The target was a CARD domain-containing protein from *Hippocampus comes*.

Target sequence: LLDEELRRVSTDFAERVSAEVTNQLLSDLLGASLNEGERDAIIQGHVIQTHRARALIDTVRKKGPEASRIMIFHLERRDSTLHGHLGLPRIPTPQAAKIPQALKQETSLN

Starting nanobody, numbered sequentially rather than by an antibody scheme: DVQLVESGGGLVQPGGSLRLSCAASESSFSLYSMAWYRQGPGEQRELVAVITGDGTANYADSVKGRFTISRDNAKNMVYLLMSNLRPEDTAVYYCNRGIFSPWGQGTQVTVSS

Computed backbone of the complex, before any changes:
């Protein structure tokens, strides 16, 4: 399962990922794998980059396989070297990466 | 289990070229990035090059412009073309799917006059 893959690589991810890629992932995952509260907790709750990166990957993996799939997809795009070094699988363009508003019809009533 | 067999190493003069090959025996080969690592005498293993399943390549700064990684997904093969070799490229070279997969025996590259 993809959340188990993220658990397996979490220490090496946290030690190797850059602050720039971490920020890019936080932005990529907002509204898909993370809500605003979770993003804010990661940024505001951790001053040290490795702790922030650890909080990111732990938050995502604990949300389950689909959240983890989306993170793995974006990691390959943002840092394909790290993605390959960690031995993570390539994720084709995910169907679950659709914008949640397309699944929530509240905006279509406007 | 994944089994990886490296070959193509040898003794070469500075400025020379070698082409390393890696044969993989796994059915999901194209799903994963493949990488070349190297370990010099008394050194830790270091990443040299990575190629994604769809063919995007990345290189360590020390080899950029001299080495080319490629793959053939139909044959489950990865290659490393090494050009303009230097004595500091002397190492055992390993092909792998990342640091959590078992390592093969590697192939020795020695650059010496």

Nothing was measured at the bench; every structure and every effect on binding was computed.

After Ile99→Asn in the binder's CDR3, predicted binding was about unchanged. Asparagine kept the backbone hydrogen bond and packing with target His85 but no longer lay against target Asp12, and the neighbouring Phe100 lost some packing too. Those nonpolar contacts apparently mattered little. The starting design was kept.

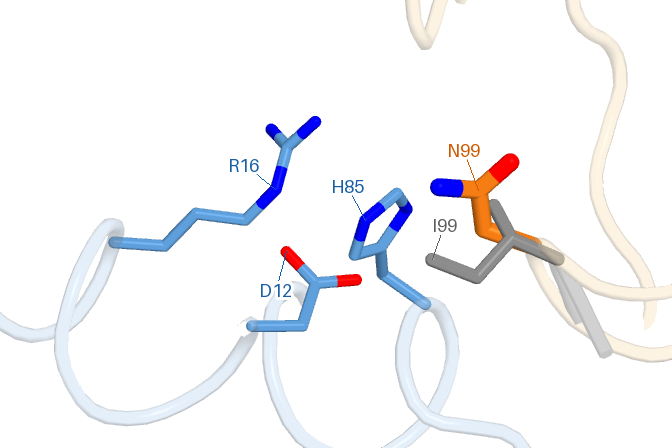
Ile99→Asn near target Asp12, Arg16 and His85, with the old side chain gray, the new one orange and target residues blue. Each close-up shows one of several predicted models, with close polar atoms joined by dashes; some don't hold up in repeat predictions, and the text doesn't count them.

With Gly53→Thr in CDR2, modelled binding improved. Both residues only grazed target Arg90, so the contacts did not explain the gain, although replacing a glycine can steady a loop. This became the best design so far.

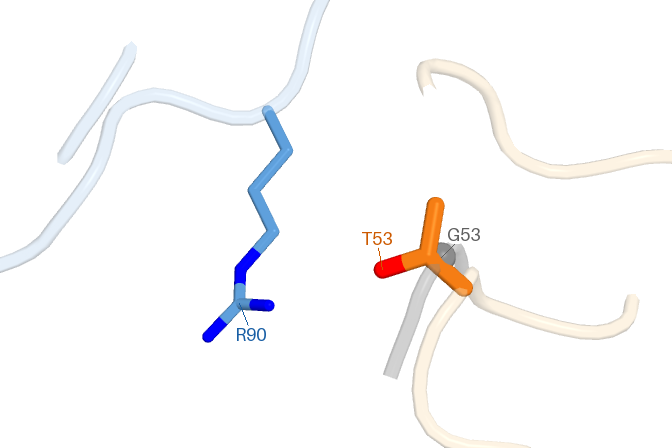
Gly53→Thr beside target Arg90.

When Tyr32→Thr in CDR1 and Gly98→Gln in CDR3 were introduced, the prediction was a severe impairment, with no reliable docking. The tyrosine had rested on the target's Gly87–Leu88–Pro89 loop, and the glycine had sat just off target Gly84, His85 and Gly87. Losing the ring or crowding that close approach could each have been responsible.

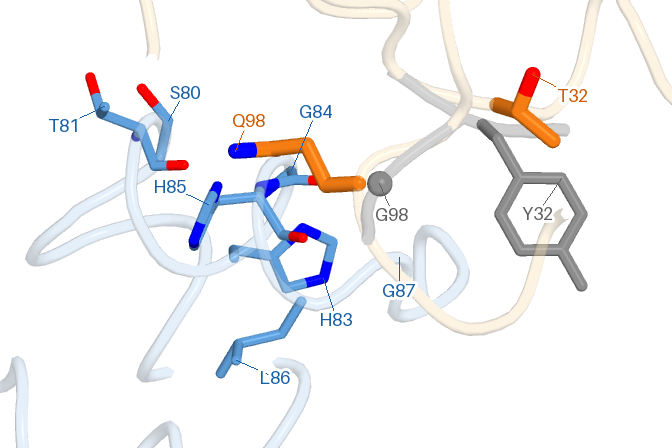
Tyr32→Thr and Gly98→Gln overlaid on the earlier pose, near target Ser80, Thr81 and His83 to Gly87.

Following Leu31→Lys in CDR1 and Gly98→Thr, the modelled complex was much less stable and its orientation uncertain. Leu31 had bonded to target Arg90 through the backbone, which lysine could also do, though it would bring a like charge nearby. This second loss involving Gly98 suggested little room there, but neither variant isolated that position.

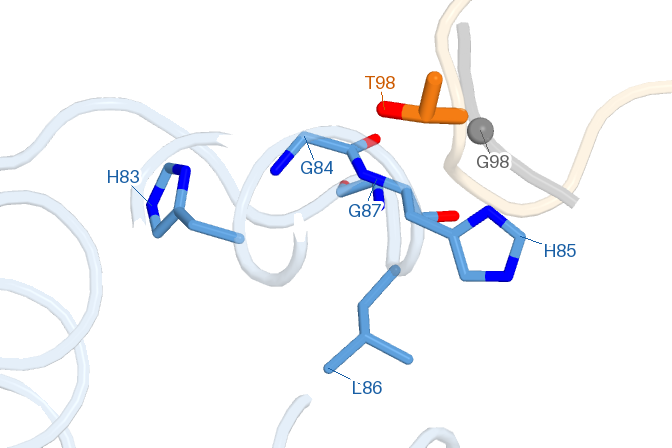
Gly98→Thr overlaid on the earlier pose, beside target His83 to Gly87.

Where Ile99→Asn and Phe100→Arg were made together in CDR3, predicted affinity climbed sharply. Phe100 had packed against target Arg8, Val9, Asp12 and Leu86. Arginine still lay along Arg8, despite their like charges, and added a salt bridge to target Glu5 and a hydrogen bond to the backbone of Gly87. Asn99 held on to His85 and hydrogen-bonded to Asp12.

This charged patch seemed to prefer polar partners to a hydrophobic pair. Since Asn99 alone had been neutral, the arginine probably drove the gain, though it may have needed the asparagine beside it. Both were carried forward.

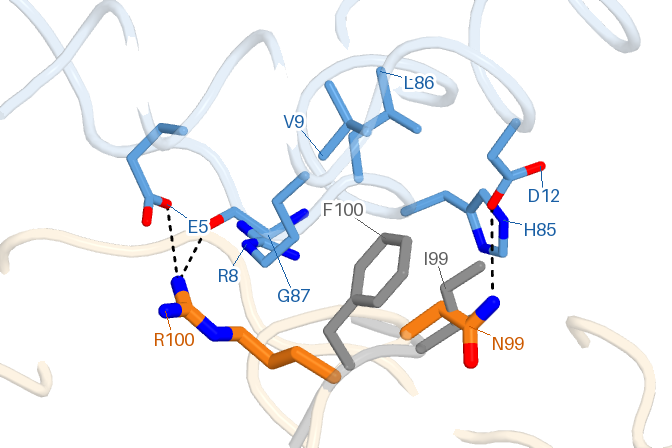
Phe100→Arg and Ile99→Asn among target Glu5, Arg8, Val9, Asp12, His85, Leu86 and Gly87.

Computed binding after Val50→Ile in CDR2 was better. In the preceding design valine had only brushed target Ser80, Thr81 and Gly84, whereas isoleucine packed against Thr81 and Gly84. Glycine leaves a shallow hollow on a helix, and one extra carbon plausibly helped fill it. Isoleucine joined the best design so far.

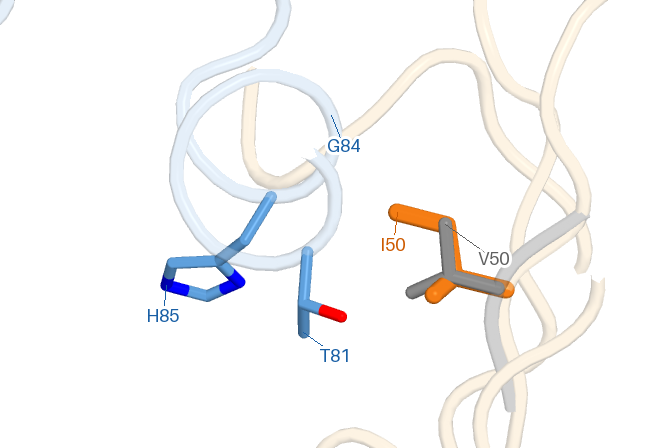
Val50→Ile near target Thr81, Gly84 and His85, with the old binder overlaid on the new pose.

With Asn99→Ile and Arg100→Phe, predicted binding worsened greatly. The original CDR3 pair regained its packing around target Val9, Asp12 and Leu86 but gave up the Glu5 salt bridge and the Gly87 hydrogen bond. Nonpolar contact seemed a poor exchange for these, and the polar pair stayed.

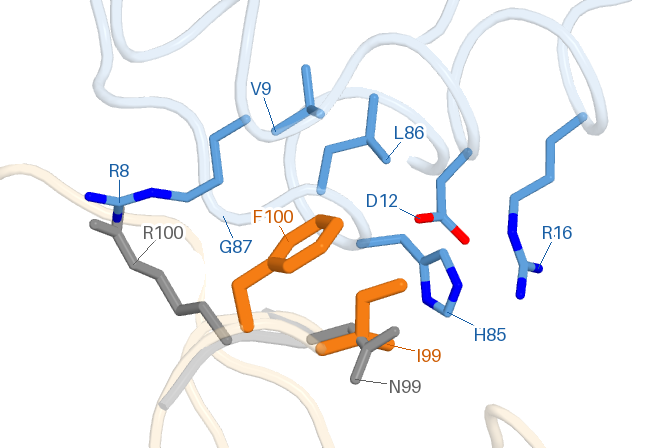
Arg100→Phe and Asn99→Ile near target Arg8, Val9, Asp12, Arg16 and His85 to Gly87.

When Ser30→Gln and Leu31→Met were introduced into CDR1, the model returned essentially no change. Position 30 had no lasting target contact either way, and methionine kept the backbone bond to target Arg90, which needs no particular side chain. A salt bridge from binder Asp54 to Arg90 disappeared without evident cost. Neither substitution was adopted.

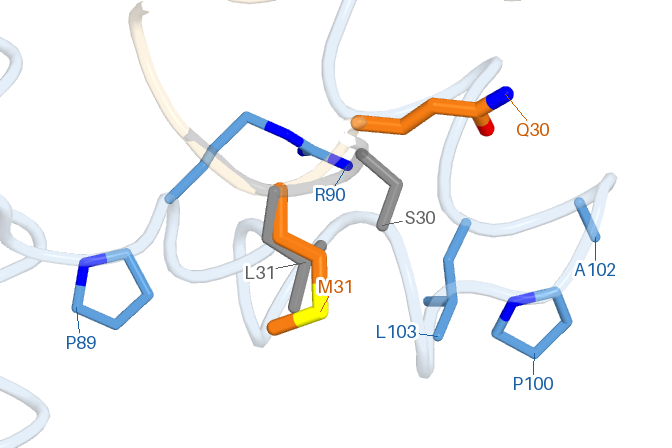
Leu31→Met and Ser30→Gln with target Pro89, Arg90, Pro100, Ala102 and Leu103.

Following Ser33→Thr in CDR1, the complex was predicted to be far less stable, and the binder could not be placed with confidence. Serine had just reached target Gly84. That one added methyl group cost so much suggested a tight space, or a loop intolerant of branching.

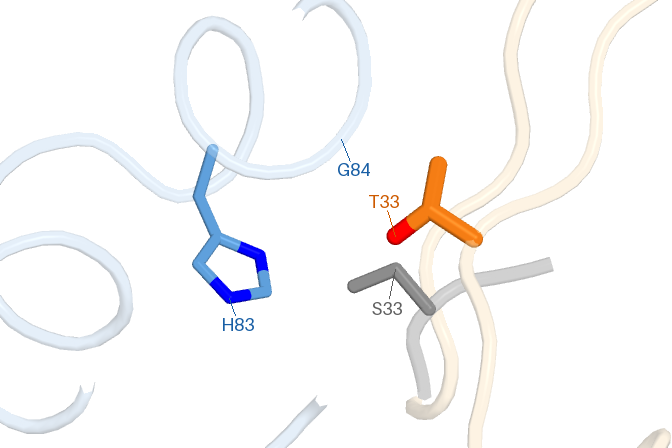
Ser33→Thr beside target His83 and Gly84.

Where Ser27→Thr and Ser33→Gln were made in CDR1, computed affinity fell steeply, again without a dependable pose. Ser27 had made no consistent contact with the target, so the larger side chain facing target Gly84 was the likelier cause, though the pair could not be separated.

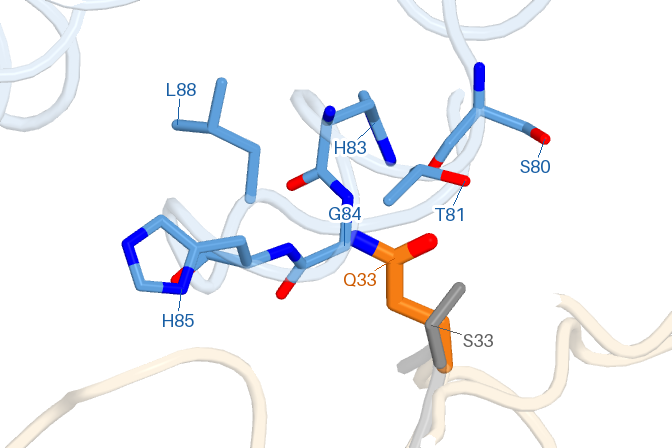
Ser33→Gln overlaid on the earlier pose, among target Ser80, Thr81, His83, Gly84, His85 and Leu88.

Predicted binding after Ile50→Phe was greatly reduced, and no convincing arrangement emerged. The spot by target Thr81 and Gly84 had rewarded the step from valine to isoleucine, but a rigid aromatic ring was presumably more than it could hold.

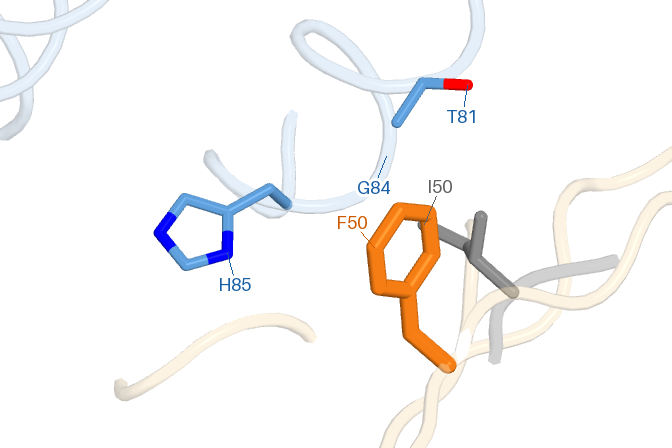
Ile50→Phe against target Thr81, Gly84 and His85.

With Leu31→Phe and Asn99→Arg, modelled binding deteriorated badly and the docking became uncertain. Both original residues had made backbone hydrogen bonds, to target Arg90 and His85 respectively. Extra bulk could have disturbed either, and another arginine would have added positive charge near target Arg8. The variant did not distinguish these possibilities.

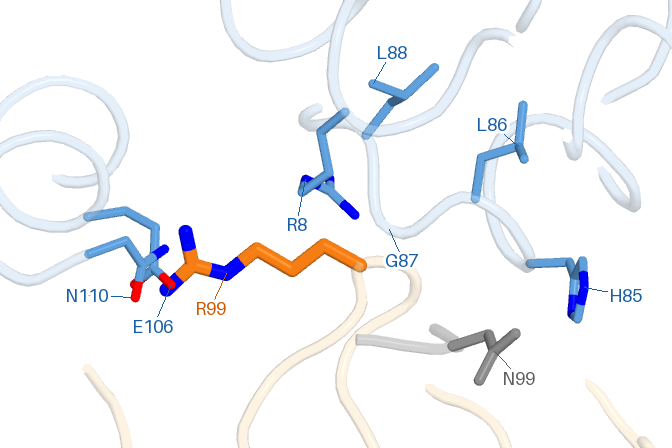
Asn99→Arg overlaid on the earlier pose, with target Arg8, His85 to Leu88, Glu106 and Asn110.

When Tyr32→Arg was introduced, the computed verdict was a large impairment. Arginine hydrogen-bonded to the backbone of target Gly87 and still touched Pro89, but the tyrosine's packing on Gly87 and Leu88 was gone, as was the Asp54 salt bridge to target Arg90. A flat ring probably covered this loop in a way that a flexible, charged chain could not.

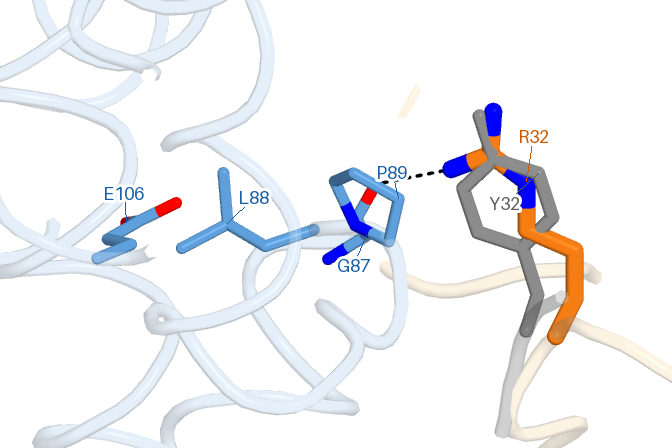
Tyr32→Arg with target Gly87, Leu88, Pro89 and Glu106.

Following Tyr32→Ser and Ile50→Asn, the modelled complex was much weaker and had no well-defined geometry. Small polar residues replaced both the ring on target Gly87 to Pro89 and the aliphatic contact with Thr81 and Gly84. Either loss might have sufficed.

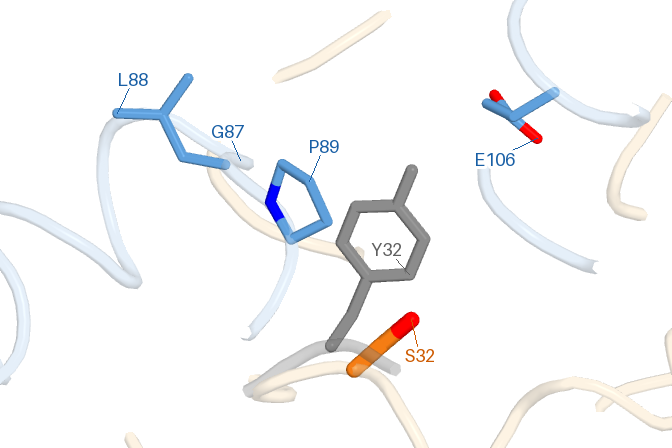
Tyr32→Ser overlaid on the earlier pose, with target Gly87, Leu88, Pro89 and Glu106.

Where Ile50→Gln was made, predicted affinity dropped heavily. Glutamine traded the packing on target Thr81 and Gly84 for a hydrogen bond to the Thr81 backbone. Meanwhile, binder Tyr37 lost its packing on target His85, and binder Asn58 its hydrogen bond to Thr81. One new polar bond apparently could not replace a snug nonpolar fit.

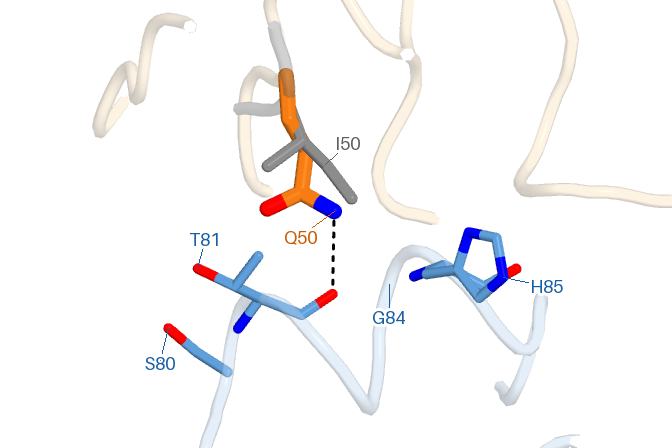
Ile50→Gln near target Ser80, Thr81, Gly84 and His85.

Computed binding after Ser27→Asp was about the same. Neither residue engaged the target steadily, so the new charge probably faced solvent. The substitution was not kept.

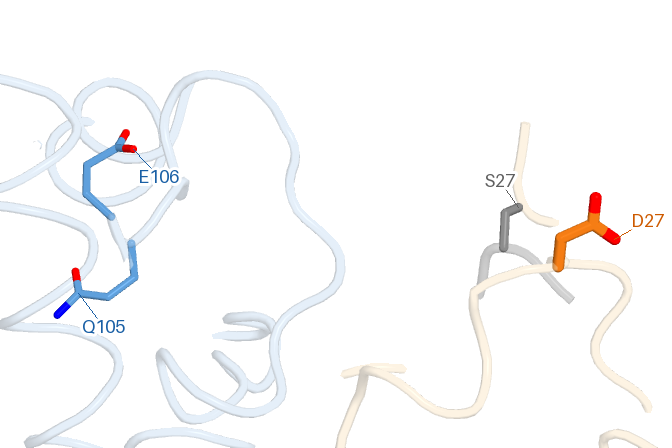
Ser27→Asp with target Gln105 and Glu106.

The best design overall carried Val50→Ile, Gly53→Thr, Ile99→Asn and Phe100→Arg. It was predicted to bind far better than the starting nanobody, through a confidently modelled interface.

Final sequence: DVQLVESGGGLVQPGGSLRLSCAASESSFSLYSMAWYRQGPGEQRELVAIITTDGTANYADSVKGRFTISRDNAKNMVYLLMSNLRPEDTAVYYCNRGNRSPWGQGTQVTVSS

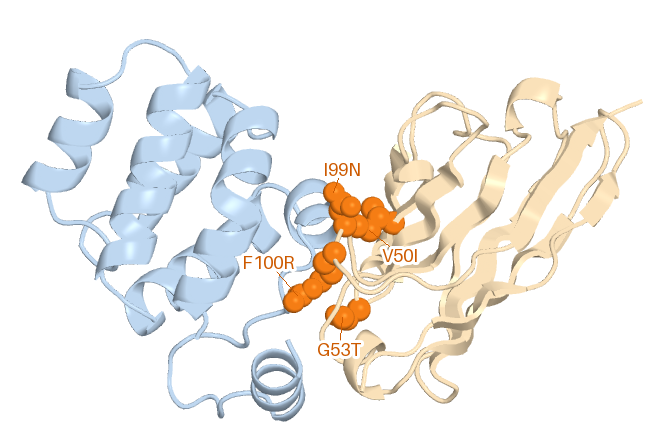
The final complex, with the target pale blue, the binder pale orange and the side chains that differ from the start as orange spheres.

The predictions favored a binder that gripped the target from Thr81 to Arg90 and reached across to Glu5. In CDR3, that meant arginine at 100, bridging Glu5 and bonding to Gly87, beside an asparagine at 99 whose backbone held His85. Position 50 wanted a medium aliphatic side chain against Thr81 and Gly84, with isoleucine the best of those tried, and position 32 wanted its tyrosine on Gly87 to Pro89. Threonine was preferred to glycine at 53, and in the final model it joined binder Asp54 and the Leu31 backbone in holding Arg90. Binder Tyr37 and Asn58 added hydrogen bonds to target His85 and Thr81.

The predictions argued against the hydrophobic pair at 99 and 100, an aromatic or polar residue at 50, removal of the ring at 32, and anything larger than serine at 33. Gly98 also looked best left alone, although it was only changed alongside other residues. Positions 27 and 30 tolerated change but offered no predicted gain.